The starting design was a helical minibinder of 89 residues, set against a SWIM-type domain-containing protein from Oomycota. The target sequence used may represent only one domain of that protein.

Target: MTDALGASVLRHVLQDVKAHGGAFTETHGHLLATLSEADLQLLQSASELVERRTVTKVTAVPSGRVFFRINSLNQFHQHQHSDSFDTSMESSSGPSYYNCFDHYCSCVTFHQTTVMDPSAMCKHMVALLLADASGKCVAMTIQDVDLPKMLGPAAPDQTY

Starting binder: NEKEEKELILIIYEIMYTASELSYLMKKYKKGEMNEEEEKEFIDFYYLYMKLLKKLEKKNNEKAKEYLELEEEFVKAVIKIYERILKKR

Backbone model:
């Protein structure tokens, strides 16, 4: 998660990046350099989610309902690094995806921080903002009838 | 059954959407930037949020119970701000 100051800097920079057509300027780089090491590491993690195209903006029609889906990378990256015979028990048990909105995420990190600081952002919320600002969301349109299927099980990855 | 599962998931969607709107307004409240119209919006979203949570609780379903446990701390934060808005009036 970010602290409140880091969240403010990130929102400011990303709003301005969007206004400049999705490109980072040298001034944006200087502002980002003022972030704490923890917030910079969080931004780097969020950047990986965006560059891997894991952030999907889902729009349901005709209702116009919108949510963001962010696929988890942790399960696959850890397994690849540890060899094919990694038999460590319970090596990857987190959800395969997260449902996000501009100011909300379904992840445990968001819920653990809200009481202390509602301004804080988890890495998924940073990724949502970064993908939106840089034009790197995957766009998906579905029918309203399919919305429960999209939101339904946070089950282990069943695709690919 | 499948019909109940779909209804449950749509309730959870509406809760998440409403929570996102409340989260935005909570940020404005903490910054001292919430105006009178935004206070009215908070109250409207608060009642909707609580109605949806009651509807979810009545399902008496394991997935609903898991979601309500996840949401517990956010609910407390929302109630706290609602009470402060009422005392101001």
């Amino acid at each position: 998660m970010t602290d409140a100051l880091g969240a403010s800097v990130l929102r400011h920079v990303l709003q301005d990046v969007k206004a400049h057509g999705g490109a980072f300027t040298e001034t944006h780089g200087h502002l980002l350099a003022t972030l704490s090491e923890a917030d910079l590491q969080l931004l780097q993690s969020a950047s990986e989610l965006v560059e891997r195209r894991t952030v999907t903006k889902v729009t349901a029609v005709p209702s116009g309902r919108v949510f963001f889906r962010i696929n988890s990378l942790n399960q696959f990256h850890q397994h690849q690094h540890s060899d094919s015979f990694d038999t460590s028990m319970e090596s990857s048990s987190g959800p395969s995806y997260y449902n996000c909105f501009d100011h909300y995420c379904s992840c445990v990190t968001f819920h653990q921080t809200t009481v202390m600081d509602p301004s804080a952002m988890c890495k998924h919320m940073v990724a949502l903002l970064l993908a939106d600002a840089s034009g790197k969301c995957v766009a998906m349109t579905i029918q309203d009838v399919d919305l429960p299927k999209m939101l339904g099980p946070a089950a282990p990855d069943q695709t690919y | 059954n499948e019909k109940e599962e779909k209804e449950l998931i749509l309730i959870i969607y509406e809760i998440m959407y409403t929570a996102s709107e409340l989260s935005y307004l909570m940020k404005k409240y903490k910054k001292g930037e919430m105006n009178e119209e935004e206070e009215k919006e908070f109250i409207d979203f608060y009642y909707l949020y609580m109605k949806l949570l009651k509807k979810l609780e009545k399902k008496n379903n394991e997935k609903a119970k898991e979601y309500l446990e996840l949401e517990e701390e956010f609910v407390k934060a929302v109630i706290k701000i609602y009470e402060r808005i009422l005392k101001k009036r």

All structures and binding effects described here were inferred by computation, and none was observed in an experiment.

The binder met the target with its first and third helices. Early in helix 1, K6, I9 and L10 lay against the target patch formed by L147, P148, L151 and G152. Binder Y13 packed among target R65, F67, F101 and L151, while E14 formed a salt bridge with R65. The binder's M16 through Y24 ran along the target loop from F101 to Y104, and M26 and K30 reached target P118. From helix 3, Y67 and E71 hydrogen-bonded to target Y104, and L70 and F74 rested on the target helix carrying V108, F110, H111 and T114.

Each trial changed the binder and was compared with the parent sequence, meaning the best design up to that point.

## Trial 1: I9V/S23D

With I9V/S23D, predicted affinity fell sharply. In the parent, I9 packed against target P148, L151 and G152, and S23 hydrogen-bonded to the backbone of target H103. The variant could not be placed reliably, so its contacts were unknown. Valine may have been too short for the nonpolar patch, or aspartate may have brought an unwelcome charge against the loop.

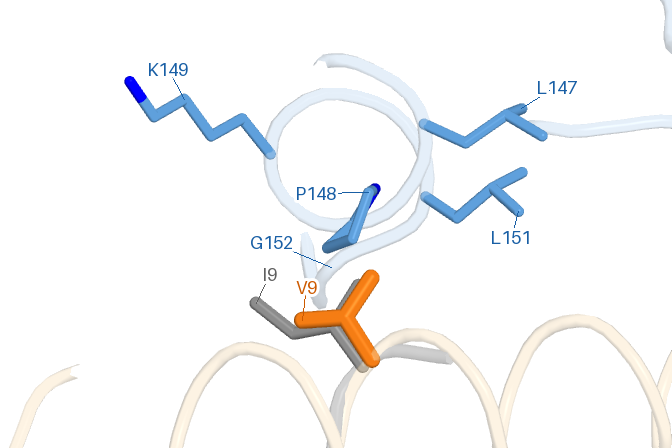
I9V near target P148, L151 and G152, with the old side chain in gray, the new one in orange and target residues in blue. Only one of the repeated predictions is pictured each time, with dashes for its possible hydrogen bonds; the description keeps to bonds found in a majority of the models.

## Trial 2: M16F/E73M

The M16F/E73M variant ranked worse. M16 had fitted against target N99, F101 and Y104, whereas E73 only grazed H111 and V115. No dependable model of the complex emerged. A rigid ring might fit poorly where flexible methionine had been, although the second change could also have contributed.

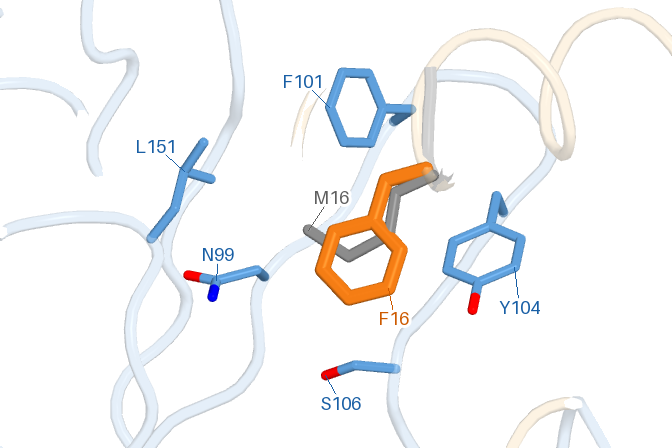
M16F beside target N99, F101 and Y104.

## Trial 3: L10P

L10P was strongly disfavored by the calculation. Leucine had covered target L147 and P148, and the variant's position on the target was uncertain. Proline lacks the backbone amide hydrogen needed within a helix, so it probably distorted helix 1 as well as removing nonpolar packing.

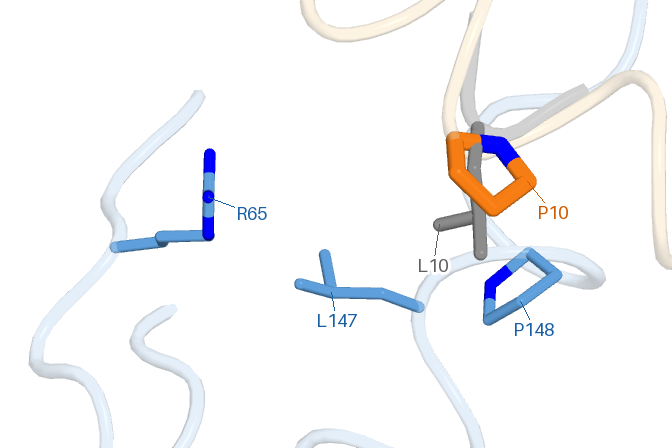
L10P with target R65, L147 and P148.

## Trial 4: E14T/Y17F/L70R

Predicted affinity fell with E14T/Y17F/L70R, and no trustworthy binding arrangement was found. Threonine could not reproduce the salt bridge from E14 to target R65, and arginine put a charge where L70 had packed on target V108 and H111. Phenylalanine kept the ring with which Y17 had met target F101, making it chemically the mildest change, but the three effects could not be separated.

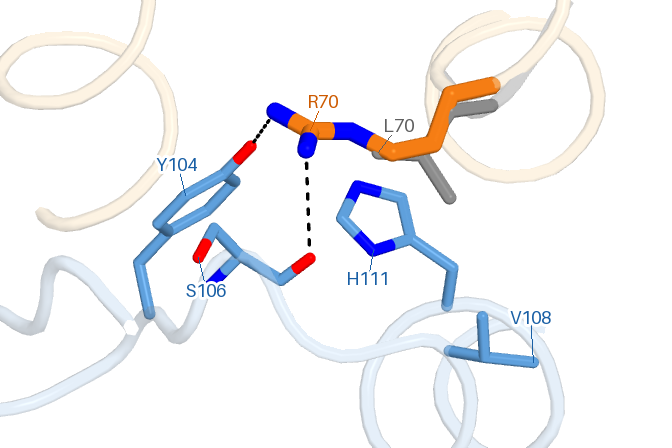
L70R among target Y104, V108 and H111.

## Trial 5: M16A/Y17L/L70Q

M16A/Y17L/L70Q was expected to hurt binding. Alanine removed most of the side chain lying against target N99, F101 and Y104, leucine replaced the ring next to F101, and glutamine made the contact point for V108 and H111 polar. Lost nonpolar packing was a plausible cause, though the modelled complex was too uncertain to confirm it.

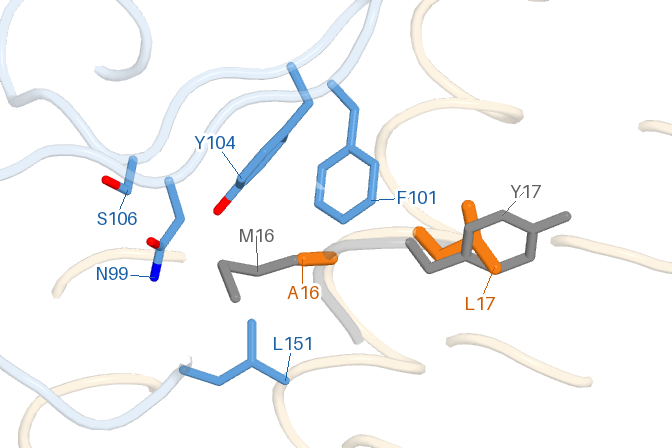
M16A and Y17L near target N99, F101 and Y104.

## Trial 6: A19E/E71D

The pair A19E/E71D ranked far worse. Both positions had faced target Y104: A19 packed on it, and E71 hydrogen-bonded to it and to H111. The variant had no convincing placement. Glutamate may have crowded a space suited to alanine, while the shorter aspartate may have missed its partners.

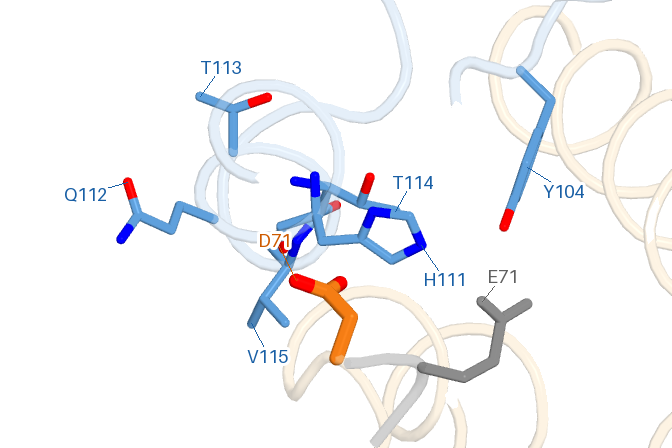
E71D near target Y104 and H111, with the variant overlaid on the parent's position.

## Trial 7: Y24T/E71Q

The calculation disfavored Y24T/E71Q and left its binding arrangement unresolved. Threonine offered much less surface than the tyrosine that had rested on target H103. Glutamine kept the length of E71 but altered its charge and its hydrogen-bonding options toward target Y104 and H111. Either change could have been responsible.

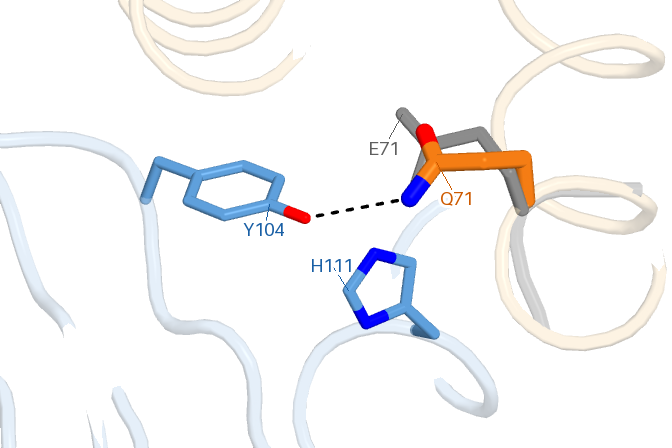
E71Q with target Y104 and H111.

## Trial 8: F74L

Predicted affinity rose with F74L, and the variant became the parent sequence. Phenylalanine had packed against target F110 and T114. Leucine kept T114 but exchanged F110 for Y104, joining the binder residues gathered around that tyrosine. The smaller, branched side chain apparently suited this space better while keeping it nonpolar.

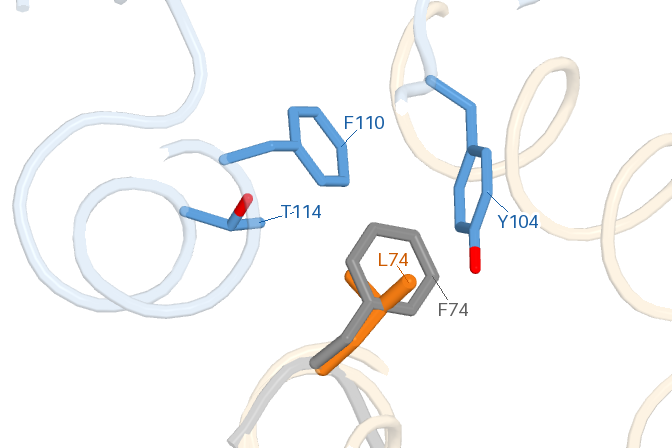
F74L among target Y104, F110 and T114.

## Trial 9: Y67F

Y67F ranked better and was carried forward. Removing the hydroxyl eliminated a hydrogen bond to target Y104, and the remaining ring made only marginal contact with it. Elsewhere, binder K63 came to rest on target P153. The contacts did not clearly explain the gain. A hydrogen bond may be worth little when its groups must first give up water, and binder E71 was also available to partner Y104.

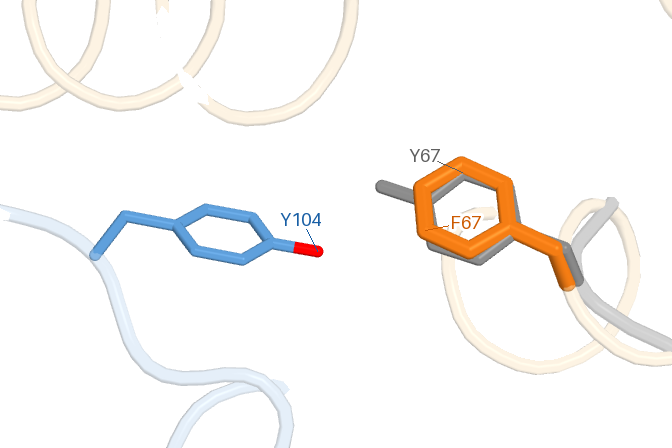
Y67F next to target Y104.

## Trial 10: Y17D/S20N

Y17D/S20N was favored by the calculation, and both changes entered the parent sequence. Aspartate at 17 gave up nearly all the packing on target F101. Asparagine at 20 kept serine's contacts with F101 and H103, including the hydrogen bond to the H103 backbone, and added both packing and a backbone hydrogen bond at Y104. An amide can donate and accept hydrogen bonds, which suits a loop with exposed backbone. This made S20N an attractive explanation, although it was not tested alone.

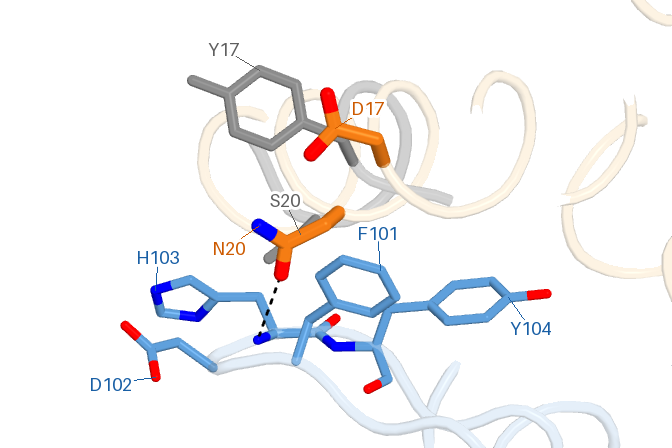
S20N and Y17D along the target loop of F101, D102, H103 and Y104.

## Trial 11: Y13F/Y24F/L70A

Y13F/Y24F/L70A lowered predicted affinity. Both phenylalanines kept the tyrosines' packing, F13 on target R65, F67, F101 and L151, and F24 on H103. Alanine at 70 lost target V108 and H111 and touched T159 instead. Binder E71 also stopped packing on Y104, while E73 gained V115. The thinner packing around position 70 was a likely cost, but the missing hydroxyls could have mattered too.

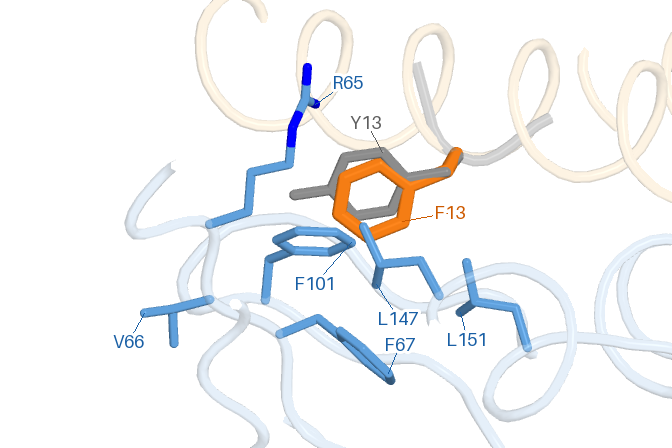
Y13F surrounded by target R65, V66, F67, F101 and L151.

## Trial 12: K27E

K27E left predicted affinity about the same, so the parent sequence was retained. Lysine had sat near the like charge of target R11. Glutamate formed a salt bridge with R11 and still packed on P118 and S119. Water screens exposed charges, which may explain why an apparently better pairing yielded no clear gain.

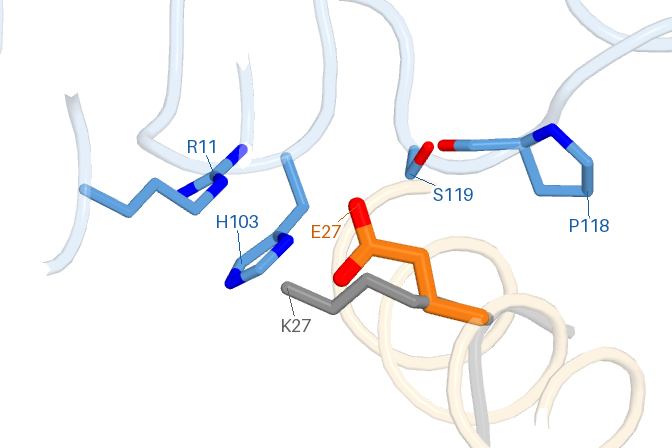
K27E with target R11, P118 and S119.

## Trial 13: K6E

The K6E variant ranked level with the parent sequence and was not adopted. Both side chains packed on target P148. The contact probably depended on their carbon stems, leaving the sign of the terminal charge unimportant.

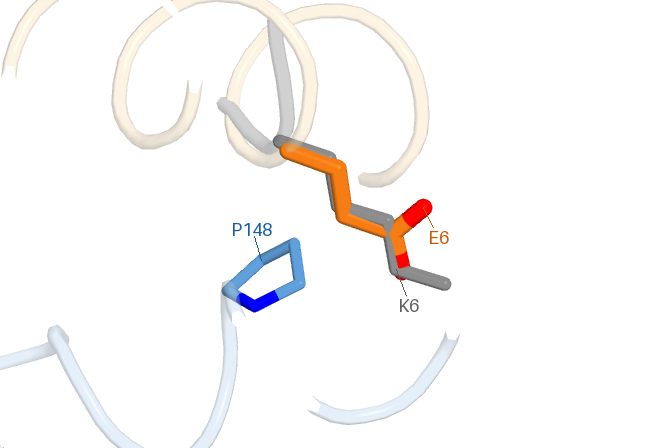
K6E beside target P148.

## Trial 14: E14D/K27E/E71N

E14D/K27E/E71N was expected neither to help nor to hurt, and the parent sequence stood. Aspartate preserved the salt bridge to target R65. E27 removed the like-charge pairing with R11 but formed no salt bridge this time. N71 kept the hydrogen bond to target Y104, though not the packing on it, and merely packed on H111, which gained a hydrogen bond from the binder backbone at L70. The shorter side chains seemed tolerable, although opposing effects could have cancelled.

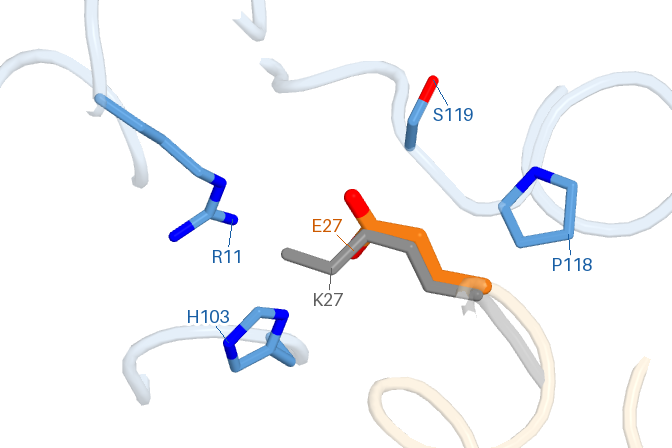
K27E near target R11, H103, P118 and S119.

## Trial 15: L70M/E71N/L74M

The combination L70M/E71N/L74M ranked worse. M70 packed on target H111 and hydrogen-bonded to it through the backbone, but lost V108. N71 was left at the fringe of Y104 and H111, and M74 shifted from Y104 to V115. Binder K27 gained a hydrogen bond to target H103. Since E71N had been tolerated in the previous combination, the methionines may have loosened the hold of helix 3 around Y104.

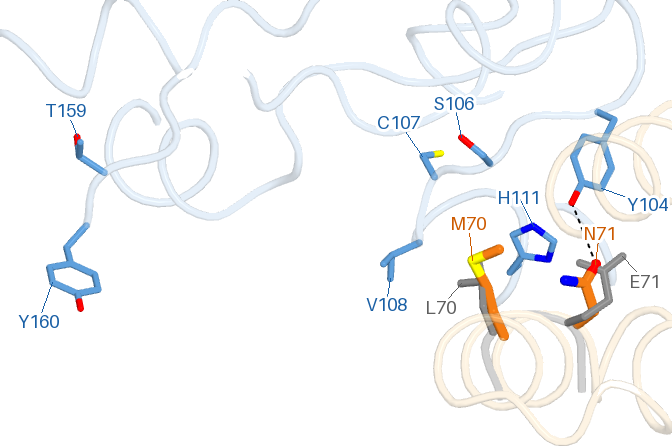
L70M and E71N near target Y104, V108 and H111.

## Trial 16: Y24R/K27E/E71N

With Y24R/K27E/E71N, predicted affinity rose, and all three changes were kept. Arginine packed on target H103 as tyrosine had. E27 formed a salt bridge with R11 and kept S119 while leaving P118. N71 hydrogen-bonded to Y104 and packed on H111. In addition, binder N20 gained a hydrogen bond to target D102, and E73 packed on V115.

K27E and E71N had given no net gain alongside E14D, so the benefit may have involved R24, the retained E14, or the combination. Arginine's long stem and flat guanidinium group can both lie against a histidine ring.

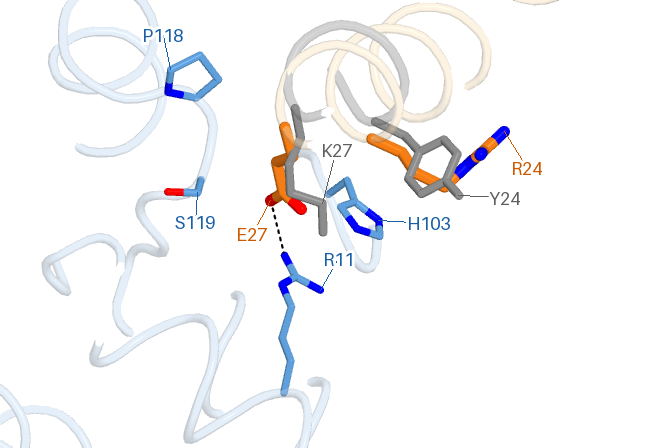
K27E and Y24R with target R11, H103, P118 and S119.

## Trial 17: I9Q/L10K/L70M

I9Q/L10K/L70M was expected to hurt binding severely. Q9 and K10 still touched target P148 but lost L151 and L147, respectively. M70 again lost V108 while keeping H111 and adding a backbone hydrogen bond to it. Neighbouring contacts shifted too: binder K6 left P148, and Y13 lost both F67 and its hydrogen bond to the V66 backbone. New packing of Y13 on L147, M16 on L151 and K63 on P153 did not compensate. Polar side chains on a nonpolar patch probably unsettled helix 1, though L70M may have shared the blame.

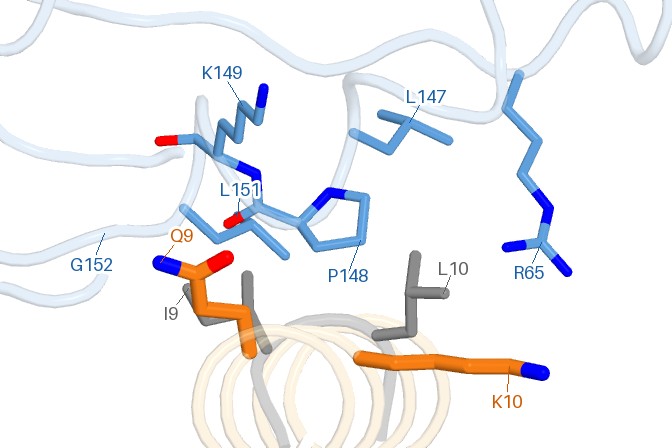
I9Q and L10K against target L147, P148 and L151.

## Trial 18: N20I

N20I caused a steep fall in predicted affinity, and the variant could not be positioned with confidence. Asparagine had packed on target F101, H103 and Y104 while hydrogen-bonding to D102 and the backbone of H103 and Y104. Isoleucine's branched hydrocarbon side chain can make no hydrogen bonds, so it would probably have crowded the loop and left its polar groups without partners.

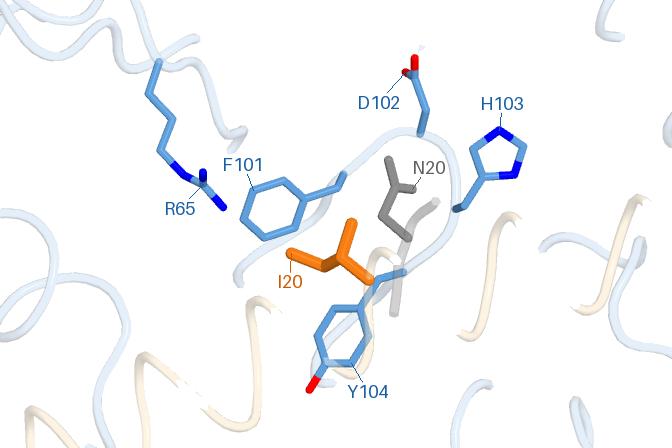
N20I beside target F101, D102, H103 and Y104.

## The final design

The best design overall came from trial 16. It carried Y17D/S20N/Y24R/K27E/Y67F/E71N/F74L, ranked far better than the starting design, and had a confidently predicted interface.

Final binder: NEKEEKELILIIYEIMDTANELSRLMEKYKKGEMNEEEEKEFIDFYYLYMKLLKKLEKKNNEKAKEFLELNEELVKAVIKIYERILKKR

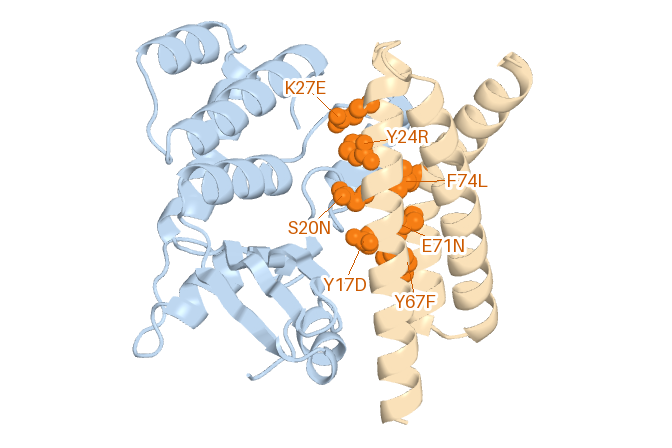
The final complex, with the target in pale blue, the binder in pale orange and the side chains that differ from the start as orange spheres.

## What the target wanted from a binder

The predictions favored nonpolar side chains, isoleucine and leucine, at binder positions 9 and 10 against target L147, P148 and L151. Further along, the best design kept an aromatic residue at 13, an acid at 14 for target R65, methionine at 16 and a small residue at 19. Most of these preferences rested on combined changes and were therefore tentative.

At the target loop from F101 to Y104, the calculation favored a compact hydrogen-bonding residue at binder position 20, with asparagine in the best design, supported by serine at 23. Position 24 accommodated tyrosine or arginine against H103, and position 17 did not need a ring. Charge reversal alone at 6 or 27 made little predicted difference.

On helix 3, the predictions favored phenylalanine over tyrosine at 67 and leucine over phenylalanine at 74. They accepted glutamate or asparagine at 71 as a partner for target Y104. Leucine at 70 appeared worth keeping against V108 and H111, since every combination that replaced it ranked worse.

The clearest things to avoid, according to the predictions, were proline at binder position 10 and isoleucine at 20. Less directly, they argued against polar residues at 9 and 10, a large charged residue at 19, and changes that loosened the packing around target Y104.